The binder covers a mixed surface of helices, strands and loops on NADH:FAD oxidoreductase from Hyphomicrobiales, where nonpolar side chains and exposed backbone lie among acidic and basic residues. It is a helical minibinder of 91 residues.

Target sequence: MSTLQASLSTSREFKAVGQEFPTVDRGAFVGAMSGAVTGVNVITTDGPAGTFGVTVSAMASVSADPPMLLVCVNRRSPACAAIKENGVFCVNLLAVHQGDISDVFAGHPREGEAFDFRCAEWQPTVTGSARLPDAASTFDCVVDSGHDVGTHTIFVGRVVDVTATESAPLAHCRRAYCHPSTLPLNS

Starting binder sequence: MDVDDLKQMLQREIDSPDTTPDYAALLREFLALLRQTDDLDEIEEIFRAVFRAAQGLSPEDRRKLYKGVGLYAAEADDDPFTESDRERGRQ

Co-folded model of the target and the binder:
């Protein structure tokens, strides 16, 4: 093995540090995270485990080619176990007018029952996961992998279909729903 | 500790006169399995088995099961991904 090949092999391994670094207080961490601006997503799944949905804020693009994203789902949520069993999920990135749907799948509906799909009109997707046609965007996914990390599972999804509307997205920051607004150009 | 709250919820549902016999039977198996472990990996496997078995229940009973387990998960404290509901509910 050449010196260059040995160096390349070593550089592919991530060095773990952290045994000597204490973790921050959980309350301080949660407080700090509340300042982050996120979208608001209802993650849906359907299949052998049945139909489930859950509101999450943790969604990010991972790759454009192949098209992949991630979502983080609390392992205590029945949706987490259901996604693992069903192997599919749809990300419904909510529009600004859909805060009531967010509340249903967060367990605190304004009216009716929590986690009740009768709160909205859904369309089927290629994967069978439920889609909100009026959402700001939807991403229909096949699970590529799942990674249990502390309290959550990171699901990496391969995106097989998308929709988008002209609706402004629903955002969340500082414990409140909000919507993005373009900053004014000045001076 | 969080599992203990779920076990108590399941026991109350089992004891309810409104609970159908098929649903009560599933809930008893669910509760029995949860009493054997506090391990999150095992609890997730129990959830998967229960959800597969729940496909044989009526739609109403499945909704009750999902709501109950979902509410248990939604009451987790200090989760930044779900805190918006608490603030909105305070207005």
């Amino acid at each position: 093995m050449s010196t260059l090949q040995a160096s390349l092999s070593t550089s592919r391994e991530f060095k773990a540090v952290g045994q000597e670094f204490p973790t921050v207080d959980r309350g301080a961490f949660v407080g700090a995270m509340s300042g982050a601006v996120t979208g608001v997503n209802v993650i849906t799944t359907d299949g052998p485990a049945g139909t489930f949905g859950v509101t999450v804020s943790a969604m990010a693009s991972v790759s454009a080619d192949p098209p992949m994203l991630l979502v983080c789902v609390n392992r205590r949520s029945p949706a987490c176990a259901a996604i693992k069993e069903n192997g599919v999920f749809c990300v419904n990135l909510l529009a600004v007018h859909q805060g009531d749907i967010s509340d249903v799948f967060a367990g605190h509906p304004r009216e009716g029952e929590a986690f009740d799909f009768r709160c909205a009109e859904w369309q089927p997707t290629v994967t069978g996961s439920a889609r909100l046609p009026d959402a700001a965007s939807t991403f229909d996914c096949v699970v590529d992998s799942g990674h249990d990390v502390g309290t959550h599972t990171i699901f990496v999804g391969r995106v097989v279909d998308v929709t988008a509307t002209e609706s402004a997205p629903l955002a969340h920051c500082r414990r409140a729903y909000c919507h993005p607004s373009t900053l004014p150009l000045n001076s | 500790m969080d599992v203990d709250d779920l076990k108590q919820m399941l026991q109350r549902e089992i004891d309810s006169p409104d609970t159908t016999p098929d649903y009560a039977a599933l809930l008893r198996e669910f509760l029995a399995l949860l009493r054997q472990t506090d391990d999150l990996d095992e609890i997730e496997e129990i959830f998967r088995a229960v959800f597969r078995a729940a496909q044989g229940l009526s739609p109403e009973d499945r909704r009750k099961l999902y709501k109950g387990v979902g509410l248990y998960a939604a009451e987790a404290d200090d989760d930044p991904f779900t805190e918006s509901d608490r603030e909105r509910g305070r207005q």

All structures and binding changes here are computed, reflecting a model's assessment of each interface rather than measurements.

In the starting design, binder helix 3 lays F47 and F51 against a patch formed by target A49, F52, P78 and A81, with salt bridges to target R75, K84 and E85. Helix 4 meets target R76 and F115, and helix 5 reaches target R175. This is our first working design, and each variant is compared with the working design it is made from.

We begin with D41Q and R88W, which together leave predicted binding about the same. Binder D41, in helix 3, gives up a salt bridge to target R75 but also stops facing the like charge of target D148, so the effects may cancel. In helix 5, tryptophan only grazes target R175, replacing an arginine with no steady partner.

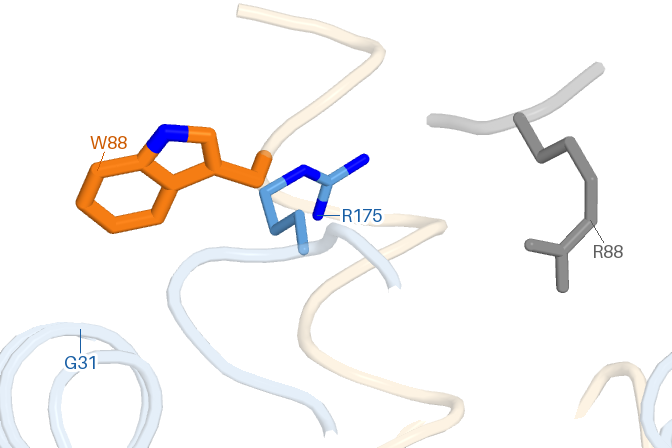
Binder R88W near target G31 and R175, with the old side chain in gray, the new in orange and target residues in blue. Throughout, dashed lines are the polar contacts of just the one model drawn; the description keeps to bonds found in a majority of the models.

Pairing Y72Q with R88W is predicted to impair binding. Binder Y72, in helix 4, rests against target R76 and hydrogen bonds to it. Losing that ring is a plausible cause, but the variant cannot be placed reliably on the target, and neither change is tested alone.

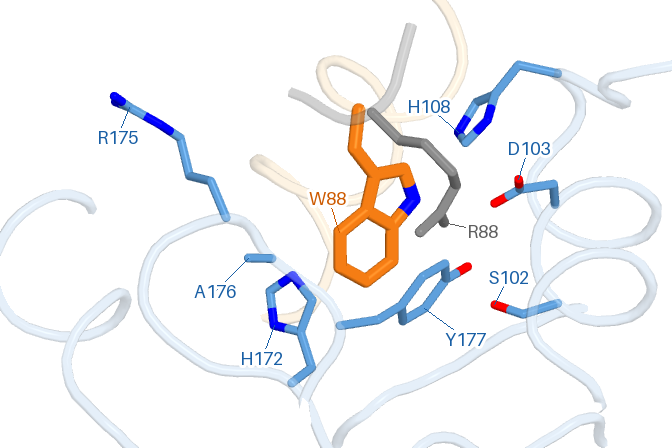
Binder R88W, with target H108, H172, R175 and Y177.

D79Y makes little difference to the calculation. This binder loop residue trades glancing contacts with target R26, N74 and H152 for an equally faint one with target S57, so the ring appears to find little to hold.

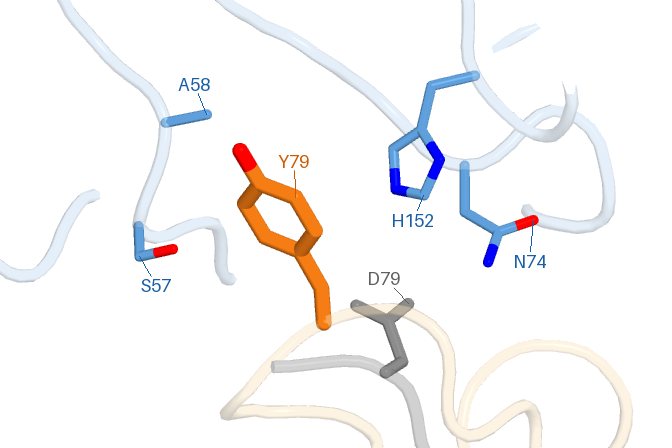
Binder D79Y beside target S57, A58, N74 and H152.

With K67Y and F81A, predicted binding is weaker. The first removes helix 4's salt bridge to target E113, and the second removes a helix 5 ring that skims target T55 and S57. The resulting pose is uncertain, and either loss could be responsible.

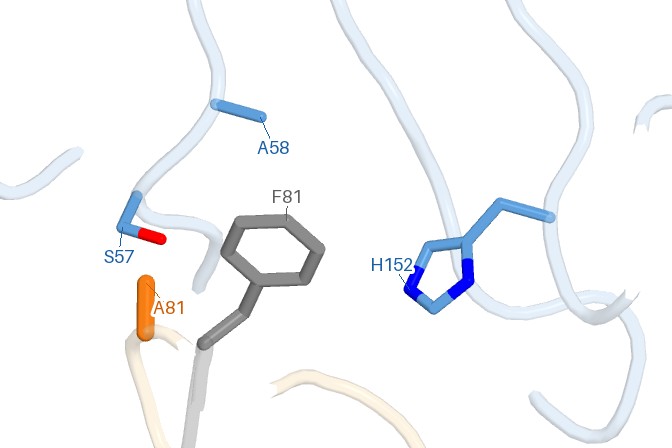
Binder F81A near target S57, A58 and H152.

The design carrying F51D and R52Q is strongly disfavored by the calculation. In helix 3, F51 covers target A49, F52 and P78, while R52 forms a salt bridge with target E85. A carboxylate is probably costly to bury on that nonpolar patch, though there is no dependable pose and the two effects cannot be separated.

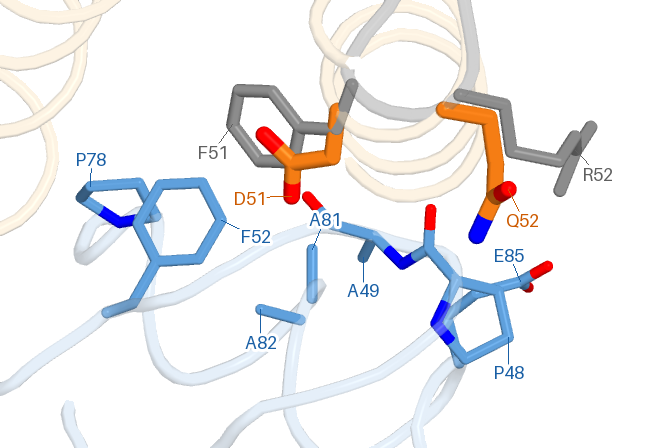
Binder F51D and R52Q laid onto the earlier pose, with target A49, F52, P78 and E85.

Y72W is predicted to boost binding greatly. Tryptophan loses the tyrosine's hydrogen bond but still lies against target R76, suggesting that a broad aromatic face suits this arginine more than a hydroxyl does. Binder M1 also settles against target R76, and binder F51 against target A81. This becomes the working design.

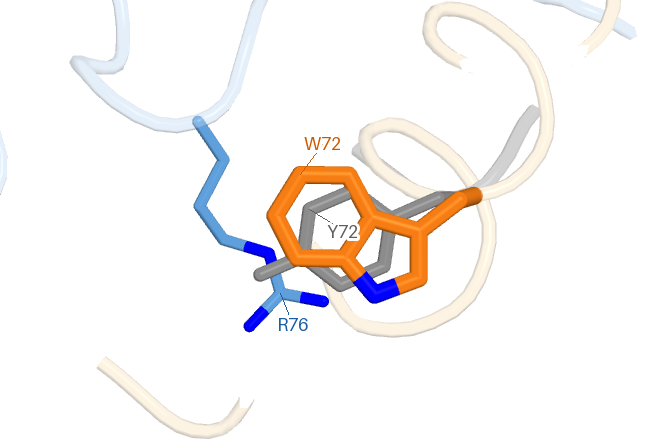
Binder Y72W beside target R76.

R90D is computed to be neutral. Neither side chain at this helix 5 position holds a steady contact with the target, which probably explains why reversing the charge matters so little.

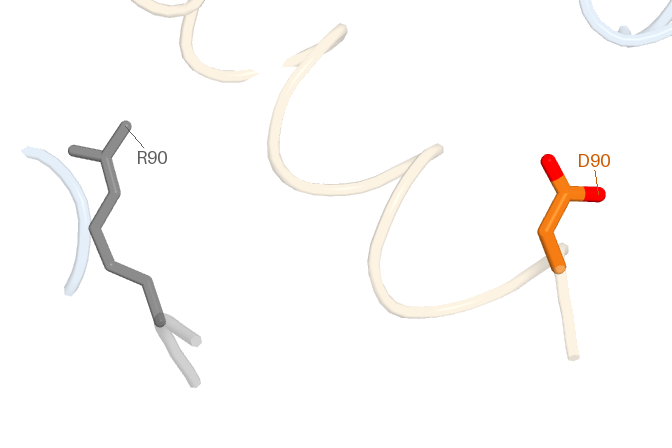
Binder R90D, with no target residue close enough to show.

Combining R48V with R90F leaves predicted binding essentially unchanged. In helix 3, valine still touches target A81 and E85 but cannot keep the salt bridge to the latter. The pose shifts, and binder F90 nestles among target V40, T55, A106, H172 and Y177, while binder F51 leaves target A49 and A81. Gains at one end may offset losses at the other.

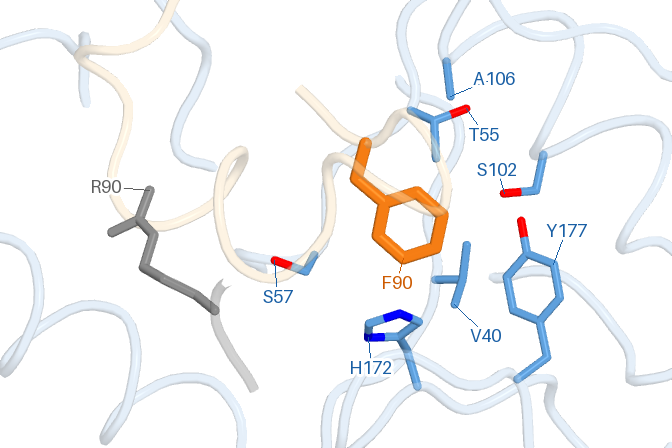
Binder R90F among target V40, T55, A106, H172 and Y177.

The calculation is indifferent to Q91M. The binder's terminal glutamine has no lasting partner, and methionine merely brushes target H108.

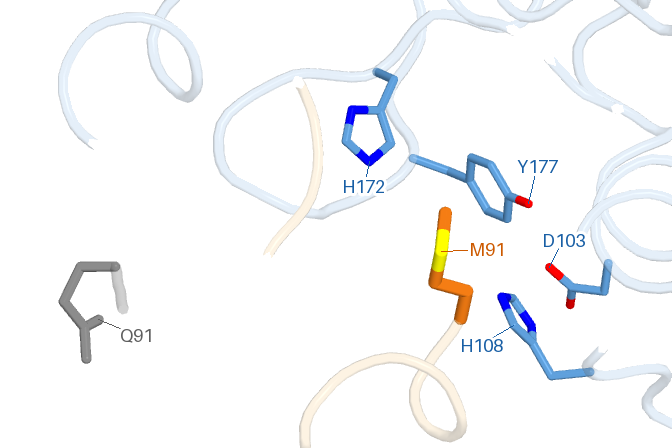
Binder Q91M, with target D103, H108, H172 and Y177.

R48M with D85Y has no clear effect on predicted binding. Methionine preserves the packing on target A81 and K84, without the salt bridge to target E85. Binder position 85, formerly just within reach of target R175, now contacts target V40, T55, V56 and H172 and hydrogen bonds to the backbone of V56 and S57. These added contacts do not explain the flat result.

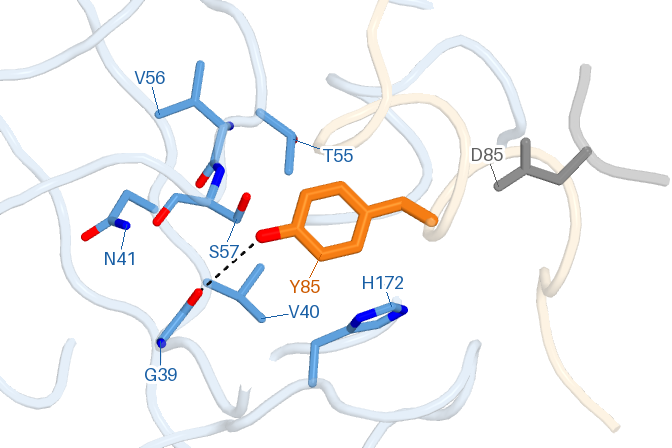
Binder D85Y among target V40, T55, V56, S57 and H172.

F47D is predicted to diminish binding sharply. The helix 3 phenylalanine sits on target A81, whereas aspartate makes no stable contact. Binder R48 also loses its salt bridge to target E85, and binder F51 its contact with target A49. The ring therefore seems to help seat this whole stretch of helix.

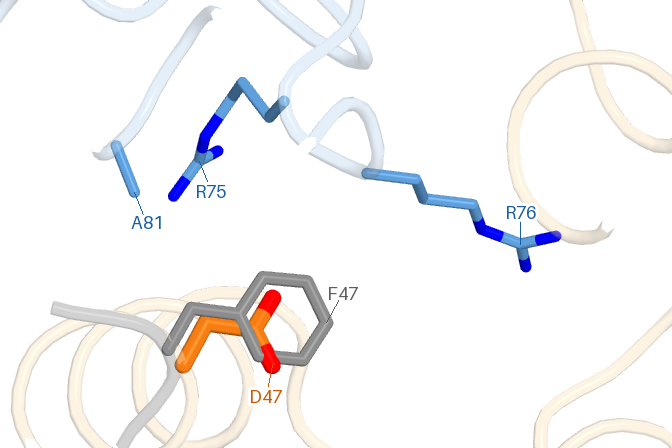
Binder F47D near target R75, R76 and A81.

Y66R, in helix 4, is favored by the calculation. Tyrosine touches target F52 and hydrogen bonds to the backbone of target A49. Arginine keeps the F52 contact, adds target F117, and bonds instead to the backbone of target T51 and F115. Its reach and multiple hydrogen bond donors likely suit these backbone carbonyls. Y66R joins Y72W in the working design.

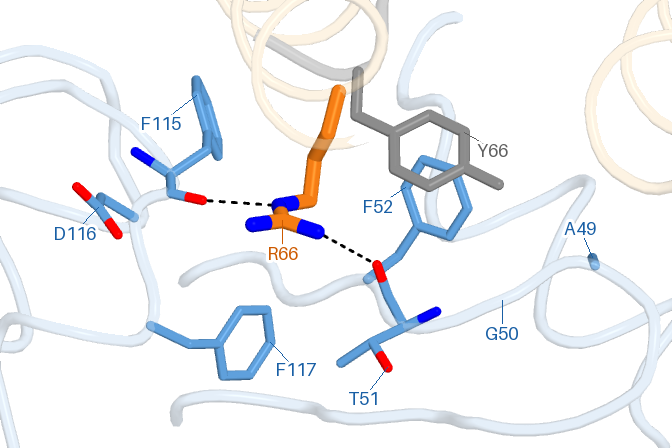
Binder Y66R among target A49, T51, F52, F115 and F117.

Together, A73T and D78E are computed to be unfavorable. In helix 4, threonine extends alanine's contact with target R76 to target N74 and S77 and adds hydrogen bonds to the backbone. In the following loop, glutamate turns a faint contact with target R26 into a salt bridge. Packing is lost elsewhere, on target K84 and A49, but the contacts give no clear explanation.

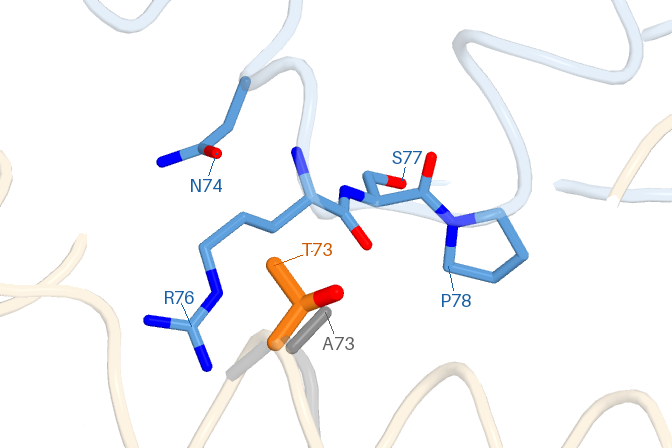
Binder A73T beside target N74, R76, S77 and P78.

Predicted binding holds steady with A76L and E87L. At binder position 76, leucine leans on target R76 just as alanine does. At binder position 87, a salt bridge to target R175 gives way to packing on target H108, possibly an even exchange.

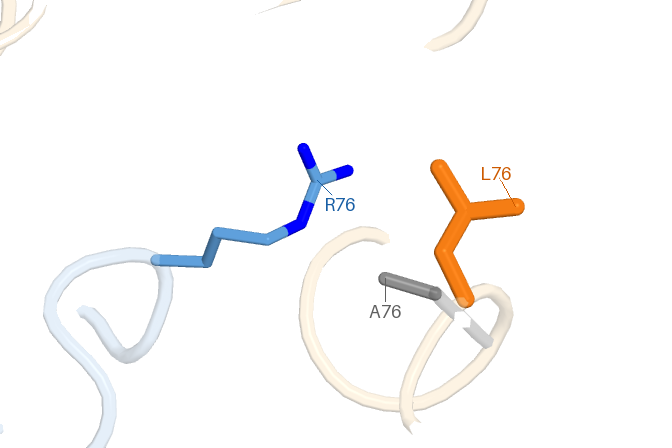
Binder A76L beside target R76.

E87D with R88E is neither favored nor disfavored by the calculation. Both helix 5 positions disengage, giving up salt bridges to target R175 and D103 and a contact with target Y177. Those ion pairs apparently contribute little, as is common where water competes for the charges.

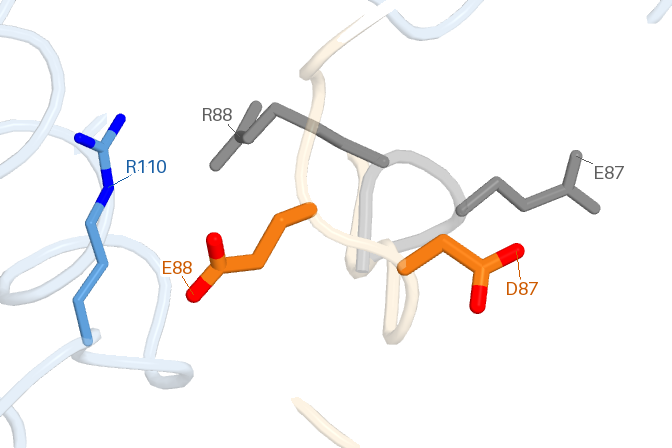
Binder E87D and R88E, with target R110.

F81I and D85L are predicted to improve binding. The old helix 5 residues only skim the surface. Isoleucine now fits against target V40, T55, S57, H172 and Y177, leucine lies along target D103 and H108, and binder D78 and D79 engage target R26 and S57, respectively. Branched aliphatic side chains may seat this helix more closely, though the credit belongs to the pair. Both enter the working design.

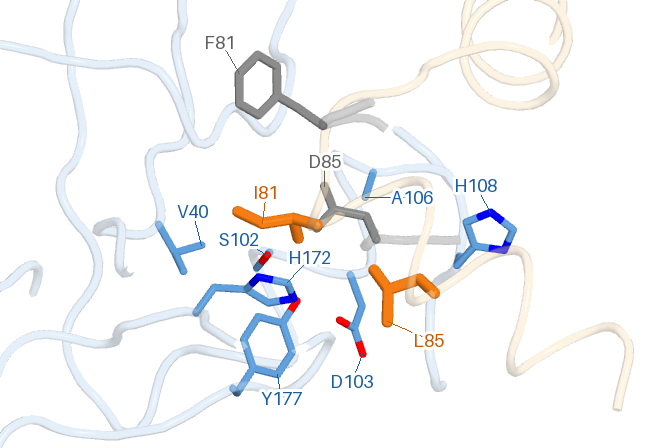
Binder F81I and D85L, with target V40, D103, H108, H172 and Y177.

On its own, D78E leaves predicted binding where it is. Either acid in this binder loop forms the salt bridge to target R26. This hints that A73T is the liability in the earlier pair, although the working design has changed since then.

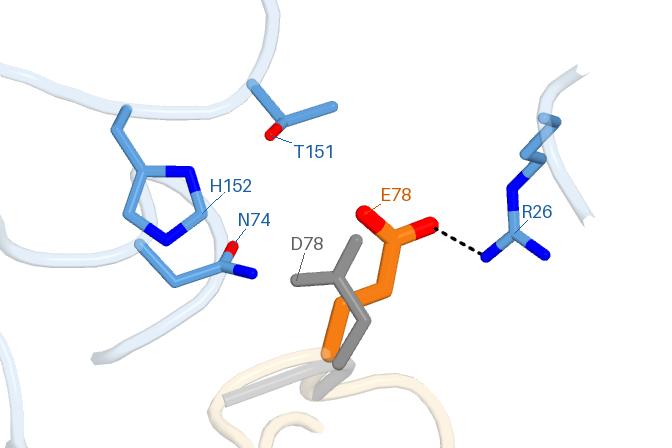
Binder D78E near target R26, N74, T151 and H152.

L71M is computed to make no appreciable difference. In helix 4, methionine loses leucine's contact with target G107 but retains target A114 and F115, so either nonpolar chain seems adequate.

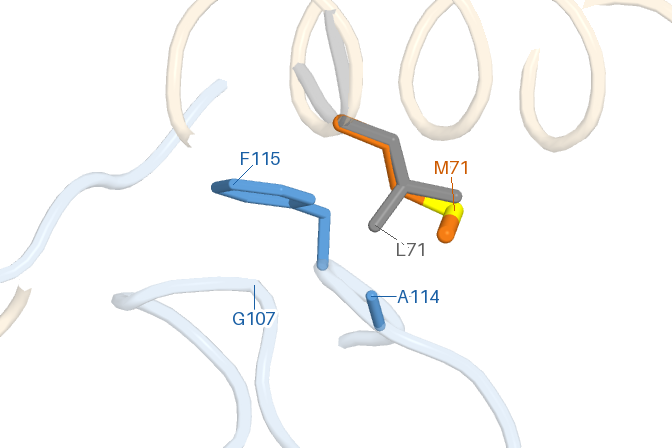
Binder L71M beside target G107, A114 and F115.

The best design of the series carries Y66R, Y72W, F81I and D85L. Its interface is modelled with confidence, and its predicted binding is far stronger than that of the starting design.

Final binder sequence: MDVDDLKQMLQREIDSPDTTPDYAALLREFLALLRQTDDLDEIEEIFRAVFRAAQGLSPEDRRKLRKGVGLWAAEADDDPITESLRERGRQ

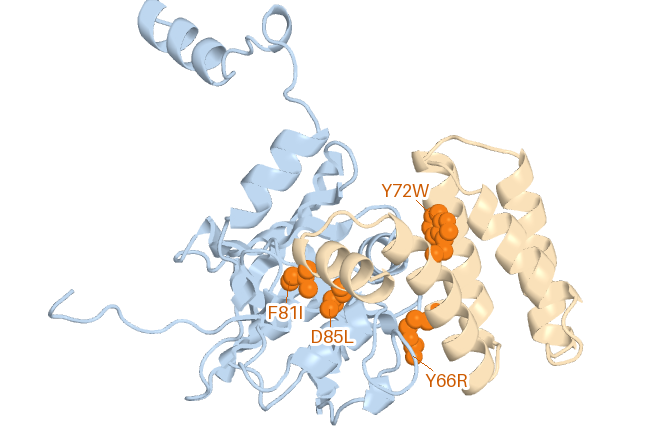
The final complex, with the target in pale blue, the binder in pale orange and side chains that differ from the start as orange spheres.

Against this target, the predictions favor an interface anchored by binder helices 3 and 4. Nonpolar rings at binder positions 47 and 51 cover the patch around target P78 and A81, tryptophan at 72 lies against target R76, and arginine at 66 reaches the backbone of target T51 and F115. In helix 5, they favor isoleucine at 81 together with leucine at 85, facing the surface around target V40, H172 and H108. The substitutions tried at binder positions 41, 48, 71, 76, 79, 87, 90 and 91 are tolerated, and extra contacts alone do not ensure stronger predicted binding.

The clearest thing to avoid is aspartate at binder position 47. With less certainty, because these changes come in pairs, the predictions also favor keeping binder F51 and R52, an aromatic ring at 72, a lysine at 67 opposite target E113, and a small side chain at 73.